# Side-chain requirements of a nanobody against a MIP18 family-like domain

The starting design is a 119-residue nanobody that sets all three of its complementarity-determining regions (CDRs) against a largely helical surface of its target, a MIP18 family-like domain-containing protein from Pentapetalae. All structures and binding outcomes described here are computational estimates, and none has been measured.

Target sequence: MLFGSLKQDLLVFIFLTFLNHVRDIKDPEHPYSLEELKVITEDAIEVDDNSSYVRVTFTPTVEHCSMATVIGLCLRVKLMRSLPQRYKVDIRVAPGTHATESAVNKQLNDKERVAAALENPNLVDMVDECLAPSYA

Starting nanobody: EVQLVESGGGVVQPGGSLRLSCAASGFTYNPFFMYWYRQAAGIERELIASIFENGDTDYVDSVKGRFTISRDNSENTMYLQMNSLRAEDTGLYYCATDLFERRGIETVWGQGTLVTVSS

The predicted pose of the binder on its target:
């Protein structure tokens, strides 16, 4: 209890570090970043550094499974490349798209399904194009 | 050229059943999601069911328990088994999928097959 204020400052710093990794990712269908379109907001990132765990909940600009899949893969690939190997990454579509949300969430959080998705070279090219501005 | 062709639509009484088919051709890679949409007169198309490459499915509440989507990857065909049909299920039924292109996501549609539920 003695260091509640210091603990909060450390959590804010860790949170901003994760946000900085993803904020400049380009939306697959719009010439704007995920942050600019409010696909990603500060409130949507949950970090537990003690457990080496991050959850990113995002709101796609359209309610297509394929659009959400591309955005989710961009987030997952960027975080996996940018974070220590010990980190568990949990990517979720924001609630409210019942017909597509469950399937997309299952795909994004299953390593074998993610690996299978990334065998499609057109999808890989699209992901790489979206990520490019975030490495600048 | 990627093409989707629906079939199996027709006229049926309330409580009846129909099975729709969607024949797909021209894909280099199996699509992740295939969809059934329906469109009643004067309203926008609505997504009613989706099926993922591994067979996982999702449905909107209005058809859940009555409709079953399935796919046969060896025949490149998707199906929609519709049971306990109601008048409100009347409409034009489309199969659809998305292609991942360098310029973005492109949705490919079939021509639609008409389902009429009337007494």
């Amino acid at each position: 209890m003695l260091f509640g204020s210091l603990k909060q400052d450390l959590l804010v710093f860790i949170f901003l570090t994760f946000l900085n990794h993803v904020r400049d990712i380009k939306d697959p269908e719009h010439p704007y970043s995920l942050e600019e379109l409010k696909v990603i907001t500060e409130d949507a990132i949950e970090v537990d550094d003690n457990s080496s765990y991050v959850r990113v909940t995002f709101t796609p600009t359209v309610e297509h499974c394929s659009m959400a899949t591309v955005i989710g893969l961009c987030l997952r690939v960027k975080l996996m490349r940018s974070l220590p190997q010990r980190y568990k990454v949990d990517i979720r579509v924001a609630p409210g798209t019942h017909a597509t949300e469950s399937a997309v969430n299952k795909q994004l959080n299953d390593k074998e399904r993610v690996a299978a998705a990334l065998e499609n070279p057109n999808l890989v090219d699209m992901v790489d194009e979206c990520l490019a501005p975030s490495y600048a | 050229e990627v093409q989707l062709v629906e079939s199996g639509g027709g006229v049926v009484q309330p409580g009846g059943s129909l099975r729709l088919s969607c024949a797909a051709s021209g894909f280099t890679y199996n699509p992740f999601f295939m969809y059934w949409y329906r469109q009643a007169a004067g309203i926008e198309r609505e997504l009613i069911a989706s099926i993922f490459e591994n067979g996982d499915t999702d449905y909107v509440d209005s058809v859940k328990g009555r409709f079953t989507i399935s796919r046969d990857n060896s025949e490149n065909t998707m199906y929609l088994q519709m049971n306990s049909l109601r008048a409100e299920d009347t409409g034009l039924y489309y199969c659809a999928t998305d292609l991942f292109e360098r310029r973005g996501i492109e949705t490919v549609w079939g021509q639609g097959t008409l389902v009429t539920v009337s007494s």

Residues are numbered sequentially along each chain, not by an antibody scheme. In CDR1, Phe32 lies against target Ala117 and Leu123, while Phe33 and Tyr35 meet target Cys65. CDR2 reaches target Ala99, Ala103, Gln107 and Arg113. In CDR3, Asp98, Phe100 and Ile105 gather around target Ser66. Each candidate is made from, and compared with, the best design so far, called the parent sequence.

## CDR3 and the surface around target Ser66

The first replacement, I105R, puts a long, charged side chain in place of an isoleucine that touches target Ser66, Met67 and Met126. The candidate ranks lower than the parent sequence. No reliable binding pose emerges, but a patch lined by methionines is plausibly a poor place to bury a charge.

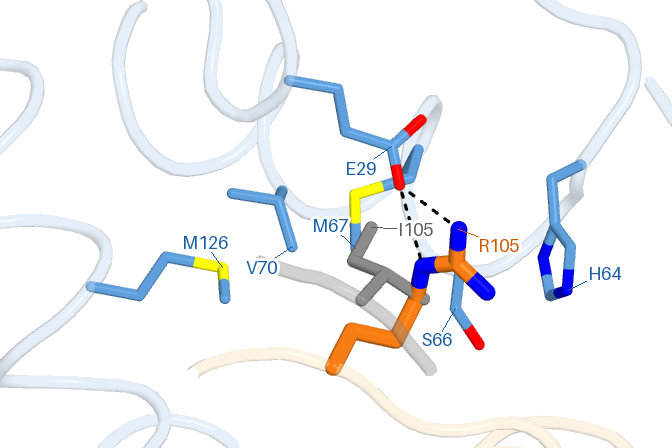
I105R beside target Ser66, Met67 and Met126, with the old side chain in gray, the new one in orange and target residues in blue. The close-ups each come from a single predicted structure, whose polar contacts are dashed; the description keeps to bonds found in a majority of the models.

Binder Asp98 hydrogen-bonds to target Ser66, and D98E keeps its charge while adding a methylene group. This is predicted to destabilize the complex. The glutamate's contacts cannot be established, although the result suggests that reach matters here and charge alone is not enough.

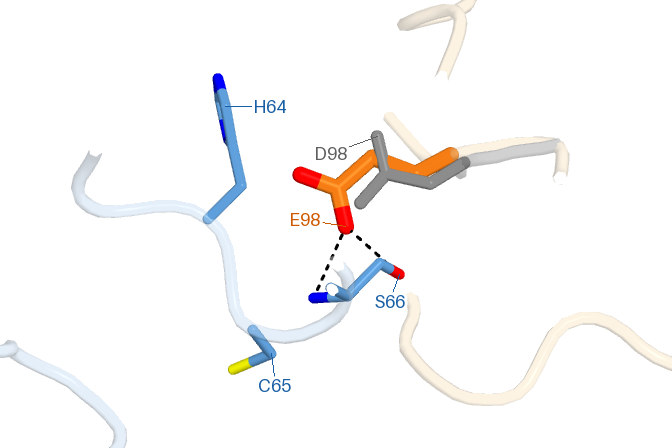
D98E with target His64, Cys65 and Ser66.

F100T exchanges a ring that spans target Ser66, Val70, Leu123 and Met126 for a small, branched side chain. The design ranks worse and has no dependable pose. Threonine is probably too short to cover this mostly nonpolar surface.

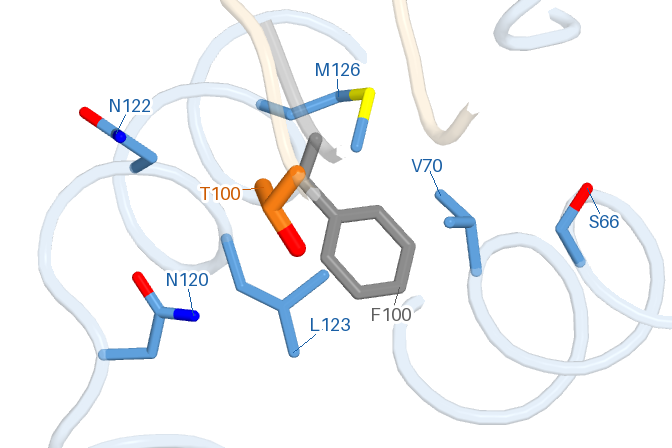
F100T among target Ser66, Val70, Leu123 and Met126.

The next candidate combines D98S, R102Y and I105R, altering the hydrogen-bond partner of target Ser66, an arginine that grazes target Asp125, and the isoleucine beside the target methionines. It ranks lower, and its placement is uncertain. I105R is unfavorable alone and may be enough to explain the result.

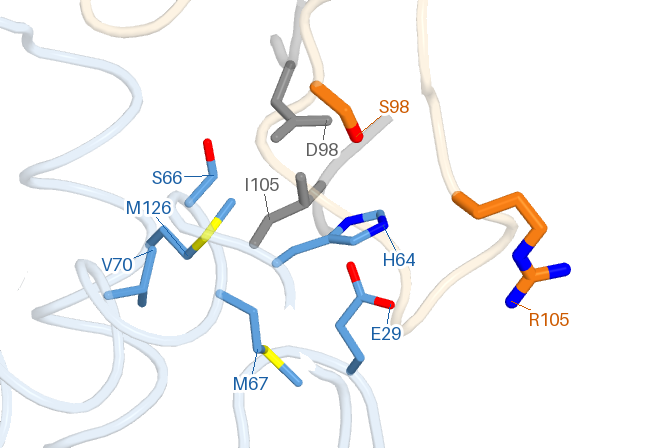
I105R and D98S laid onto the parent pose, near target His64, Ser66, Met67 and Met126.

D98Y substitutes an aromatic ring for the aspartate bonded to target Ser66. The predicted effect is destabilizing, with no well-defined pose. Taken with the glutamate result, this suggests that the site has little tolerance for side chains larger than aspartate.

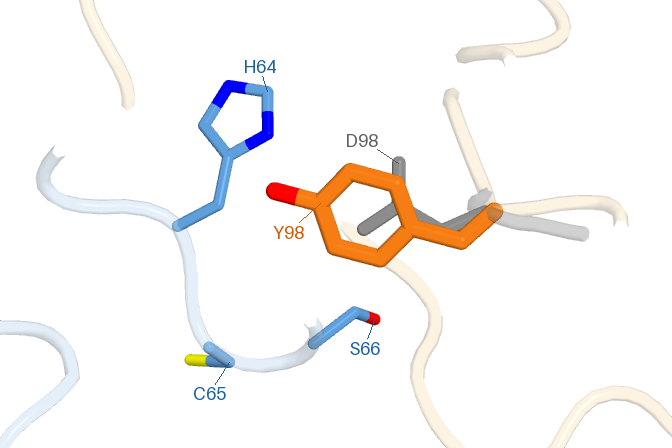
D98Y superimposed on the parent pose, with target His64, Cys65 and Ser66.

Y59N and G104L change residues that only brush target Ala99 and Met126, respectively, while I105V shortens the isoleucine against target Met67 and Met126. Together they rank worse. Lost nonpolar contact or reduced loop flexibility could be responsible, but no trustworthy structure is available to distinguish them.

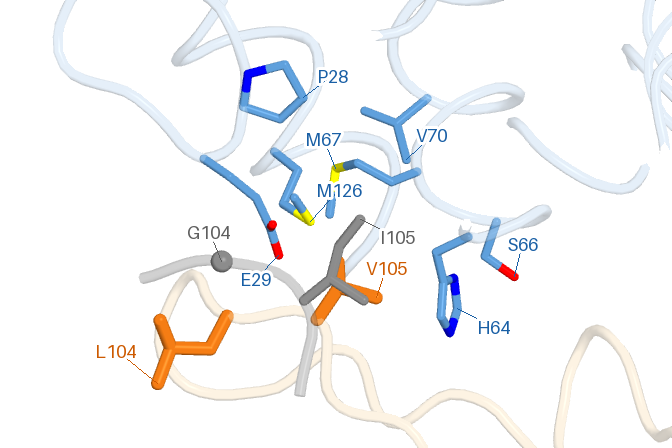
I105V and G104L near target Pro28, Glu29, Met67 and Met126.

## CDR1, CDR2 and their borders with CDR3

Binder Tyr29 rests on target Asn120 and Pro121, Phe33 on target Cys65, Ala103 and Val104, and Gly104 lightly on target Met126. A candidate carrying Y29V, F33W and G104M ranks lower and cannot be placed with confidence. Tryptophan may crowd its site, though its effect is not isolated.

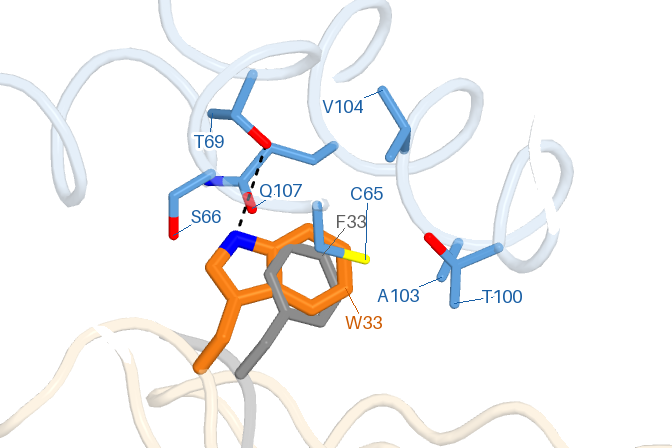
F33W with target Cys65, Ala103 and Val104.

I105S places a small hydroxyl-bearing residue where isoleucine meets target Ser66, Met67 and Met126. It is predicted to destabilize the complex, and its contacts remain unresolved. Since both serine and arginine lose ground, hydrophobic packing is the likely requirement.

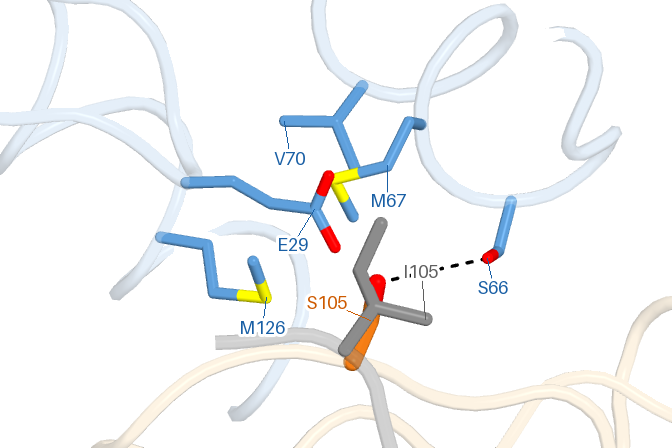
I105S facing target Ser66, Met67 and Met126.

S50F, D58T and D98L are introduced together. Binder Ser50 has no persistent target contact, Asp58 touches target Ala99 and hydrogen-bonds to the backbone of target Ala103, and Asp98 bonds to target Ser66. The combination ranks worse, without a credible pose. Removing the aspartates' hydrogen bonds is a possible cause, and the starting design remains the parent sequence.

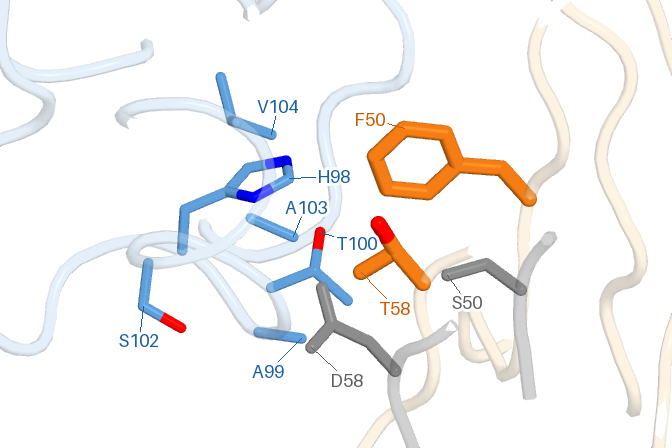
D58T and S50F near target Ala99, Thr100 and Ala103.

F32Y adds a hydroxyl to the CDR1 ring that lies against target Ala117 and Leu123. This candidate ranks far higher and becomes the parent sequence. Tyr32 keeps those contacts, reaches target Asn120 and hydrogen-bonds to target Gln107. Elsewhere, binder Asp56 also bonds to Gln107, the backbone of binder Asn30 bonds to Asn120, and binder Phe52 meets target Cys65. Binder Tyr29 and Ile105 lose touch with target Asn120 and Met126, respectively. Tyrosine seems to suit a site where nonpolar surface borders polar amides, and may help neighboring residues settle.

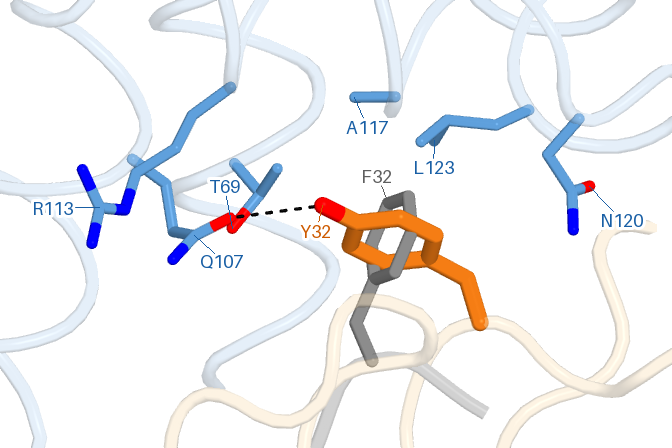
F32Y among target Gln107, Ala117, Asn120 and Leu123.

In this new parent sequence, binder Phe33 contacts target Cys65, Ser66 and Thr69, and F33I trades its ring for a smaller aliphatic group. The replacement is predicted to stabilize the complex and is carried forward. Ile33 touches only target Cys65, while binder Tyr32 gains target Thr69. Binder Ile105 recovers target Met126 but leaves target Glu29. Less bulk may let the adjacent residues fit better. Tyr32 also loses its hydrogen bond to target Gln107, so that particular bond appears dispensable.

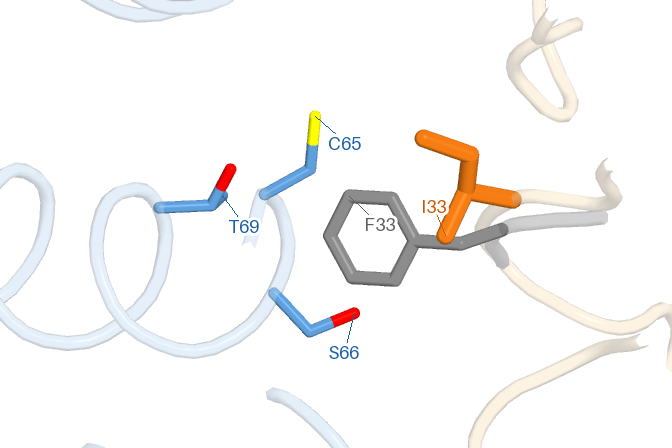
F33I beside target Cys65, Ser66 and Thr69.

## The surfaces around target Met126 and Gln107

E101W installs a large aromatic group at a CDR3 position that has only glancing contact with target Met126. The ranking is essentially unchanged, and the replacement is not kept. Trp101 is just as peripheral, which probably explains why its extra surface adds little. Nearby, binder Tyr35 gains a hydrogen bond to target Ser66, and binder Asp98 loses its packing against target His64.

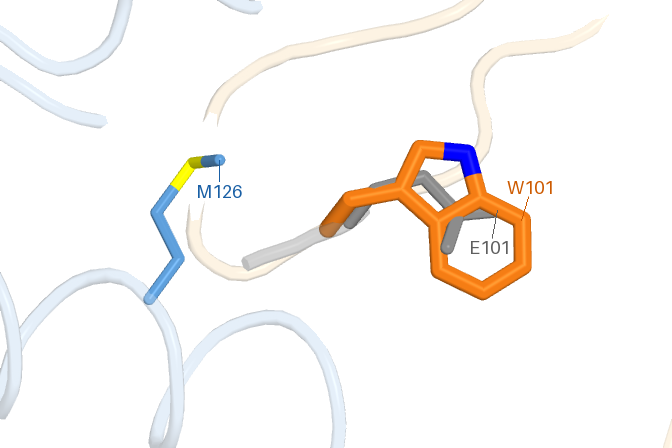
E101W with target Met126.

The next candidate joins N54G, F100Y and G104S. In the parent sequence, Asn54 hydrogen-bonds to target Gln107, Phe100 covers target Ser66, Val70, Asn122, Leu123 and Met126, and Gly104 skims target Pro28, Glu29 and Met126. The candidate ranks better, and all three replacements are retained.

Tyr100 preserves the ring's contacts and adds a hydrogen bond to target Ser66. Gly54 merely grazes target Arg113, and Ser104 stays marginal. Binder Ile33, Tyr35 and Phe52 gain contact with target Ser66, His64 and Val104, respectively, although hydrogen bonds from binder Asn30 and Glu53 to target Asn120, and from binder Thr107 to target His64, disappear. The tyrosine hydroxyl is an attractive explanation, but the gain can be assigned only to the set.

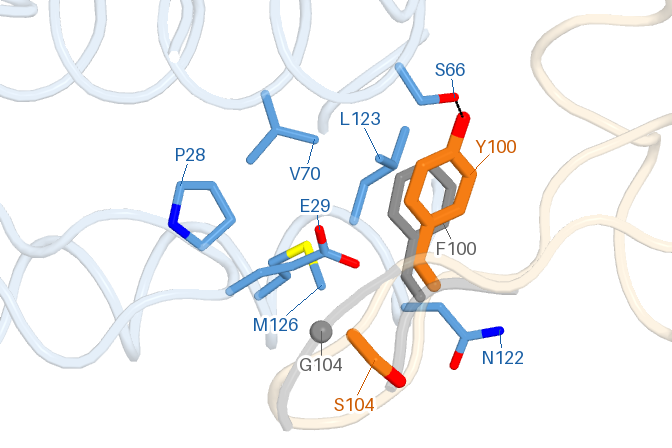
F100Y and G104S with target Pro28, Glu29, Ser66, Val70 and Met126.

F52L removes the CDR2 ring that now lies across target Cys65, Ala103, Val104 and Gln107. The design ranks far lower. Leu52 holds only Ala103 and Gln107 of that patch, binder Asp56 loses its bond to Gln107, and binder Ile33 and Tyr35 part from target Ser66 and His64. The broad, flat ring apparently supports surrounding contacts in a way that leucine, though also hydrophobic, cannot.

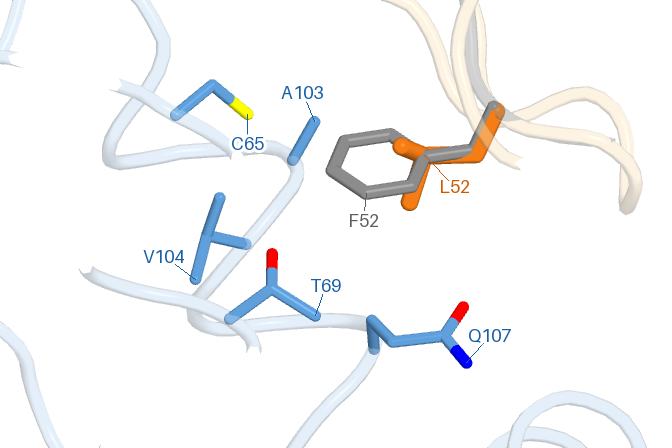
F52L against target Cys65, Ala103, Val104 and Gln107.

## CDR3 between the target's loop and helices

G54S, Y100R and R103K alter the glycine near target Arg113, the tyrosine bonded to target Ser66, and an arginine that touches target Lys26, Pro28 and Glu129 while hydrogen-bonding to the backbone of target Asp27, Pro28 and His30. The set is predicted to destabilize the complex greatly. Arg100 forms a salt bridge with target Glu129 but keeps only Met126 of the ring's target partners. Lys103 scarcely reaches target Pro28, and Ser54 only brushes target Gln107 and Arg113. Lost aromatic packing may contribute, as may lysine's inability to reproduce the spread of hydrogen bonds that a guanidinium group offers.

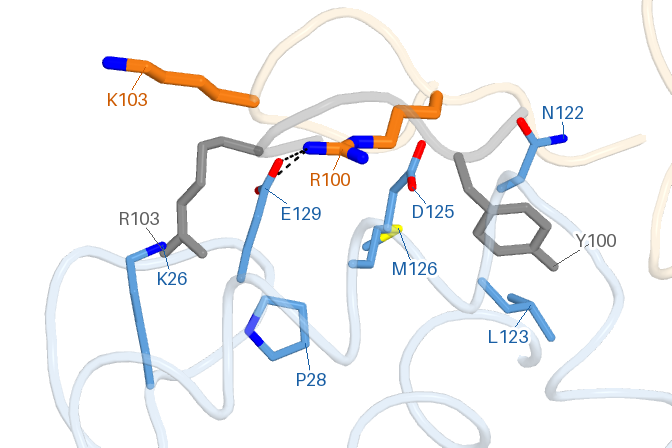
Y100R and R103K near target Lys26, Pro28, Met126 and Glu129.

Another candidate carries Y35R, D56E and R103D. Binder Tyr35 contacts target His64 and Cys65, Asp56 forms salt bridges with target Lys106 and Arg113 and bonds to target Gln107, and Arg103 holds the target loop around Pro28. The candidate ranks far worse, with no reliable pose. Among several possible causes, an aspartate side chain at 103 cannot donate hydrogen bonds to the loop and may repel target Glu129.

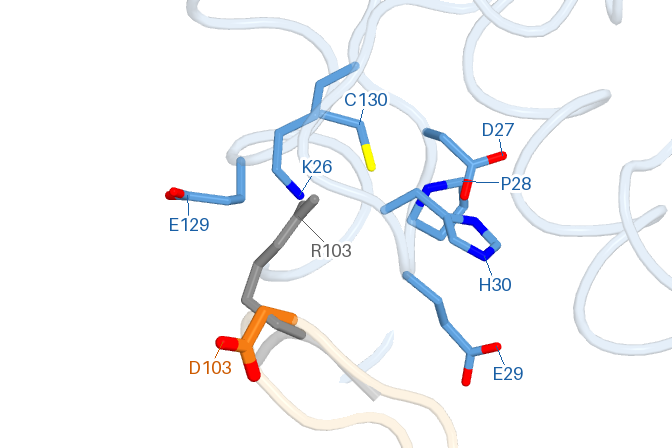
R103D beside target Lys26, Asp27, Pro28, His30 and Glu129.

Y100D puts a short carboxylate in place of the ring that bonds to target Ser66 and covers target Val70, Leu123 and Met126. It ranks far lower, and its binding geometry is undetermined. As with threonine and arginine, the likely problem is the absence of a ring over nonpolar surface, here compounded by the cost of burying a charge.

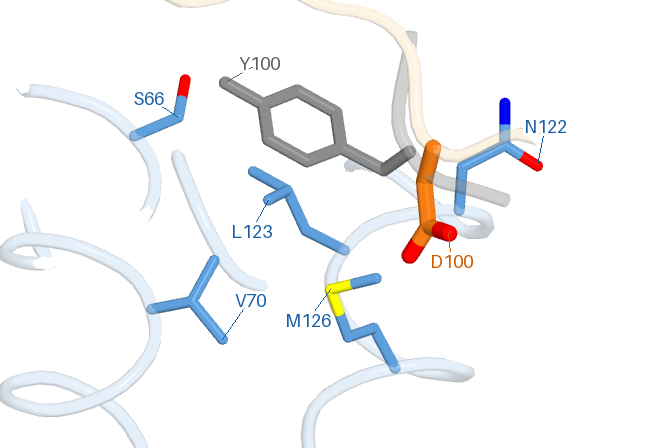
Y100D laid onto the parent pose, with target Ser66, Val70, Leu123 and Met126.

## The interface as a whole

The best design carries F32Y, F33I, N54G, F100Y and G104S. It ranks far higher than the starting nanobody, and its interface is predicted with confidence.

Final nanobody: EVQLVESGGGVVQPGGSLRLSCAASGFTYNPYIMYWYRQAAGIERELIASIFEGGDTDYVDSVKGRFTISRDNSENTMYLQMNSLRAEDTGLYYCATDLYERRSIETVWGQGTLVTVSS

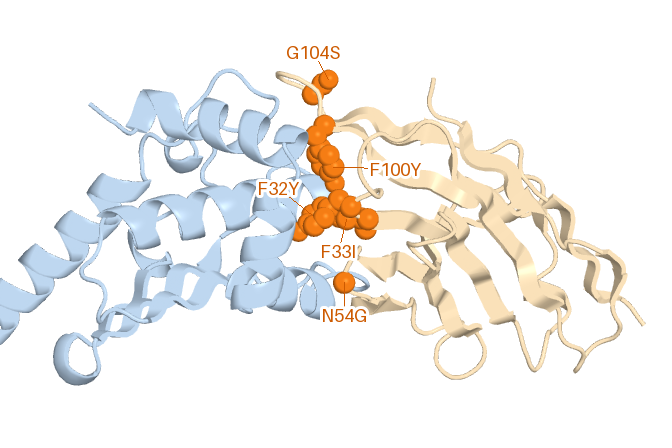
The final complex, with the target in pale blue, the binder in pale orange and side chains that differ from the start as orange spheres.

The predictions favor aromatic rings at binder positions 32, 52 and 100. Tyrosine suits position 32, over target Thr69, Ala117 and Leu123, and phenylalanine suits position 52, between target Cys65 and Gln107. Position 100 needs a ring across target Val70, Leu123 and Met126, although the preference for tyrosine there, like that for Gly54 and Ser104, rests on a combined change. Isoleucine is favored at binder positions 33 and 105, beside target Cys65 and the target methionines, respectively.

Polar binder residues complete the modelled interface. Asp98 bonds to target His64 and Ser66, Asp56 pairs with target Lys106 and Arg113, and Asp58 and Arg103 engage the target backbone. Of these, only Asp98 is tested by single replacements.

The predictions argue against enlarging binder Asp98, removing the ring at 52 or 100, or placing polar or charged side chains at 105, and more tentatively against replacing Arg103. Added bulk at the peripheral position 101 brings no predicted benefit.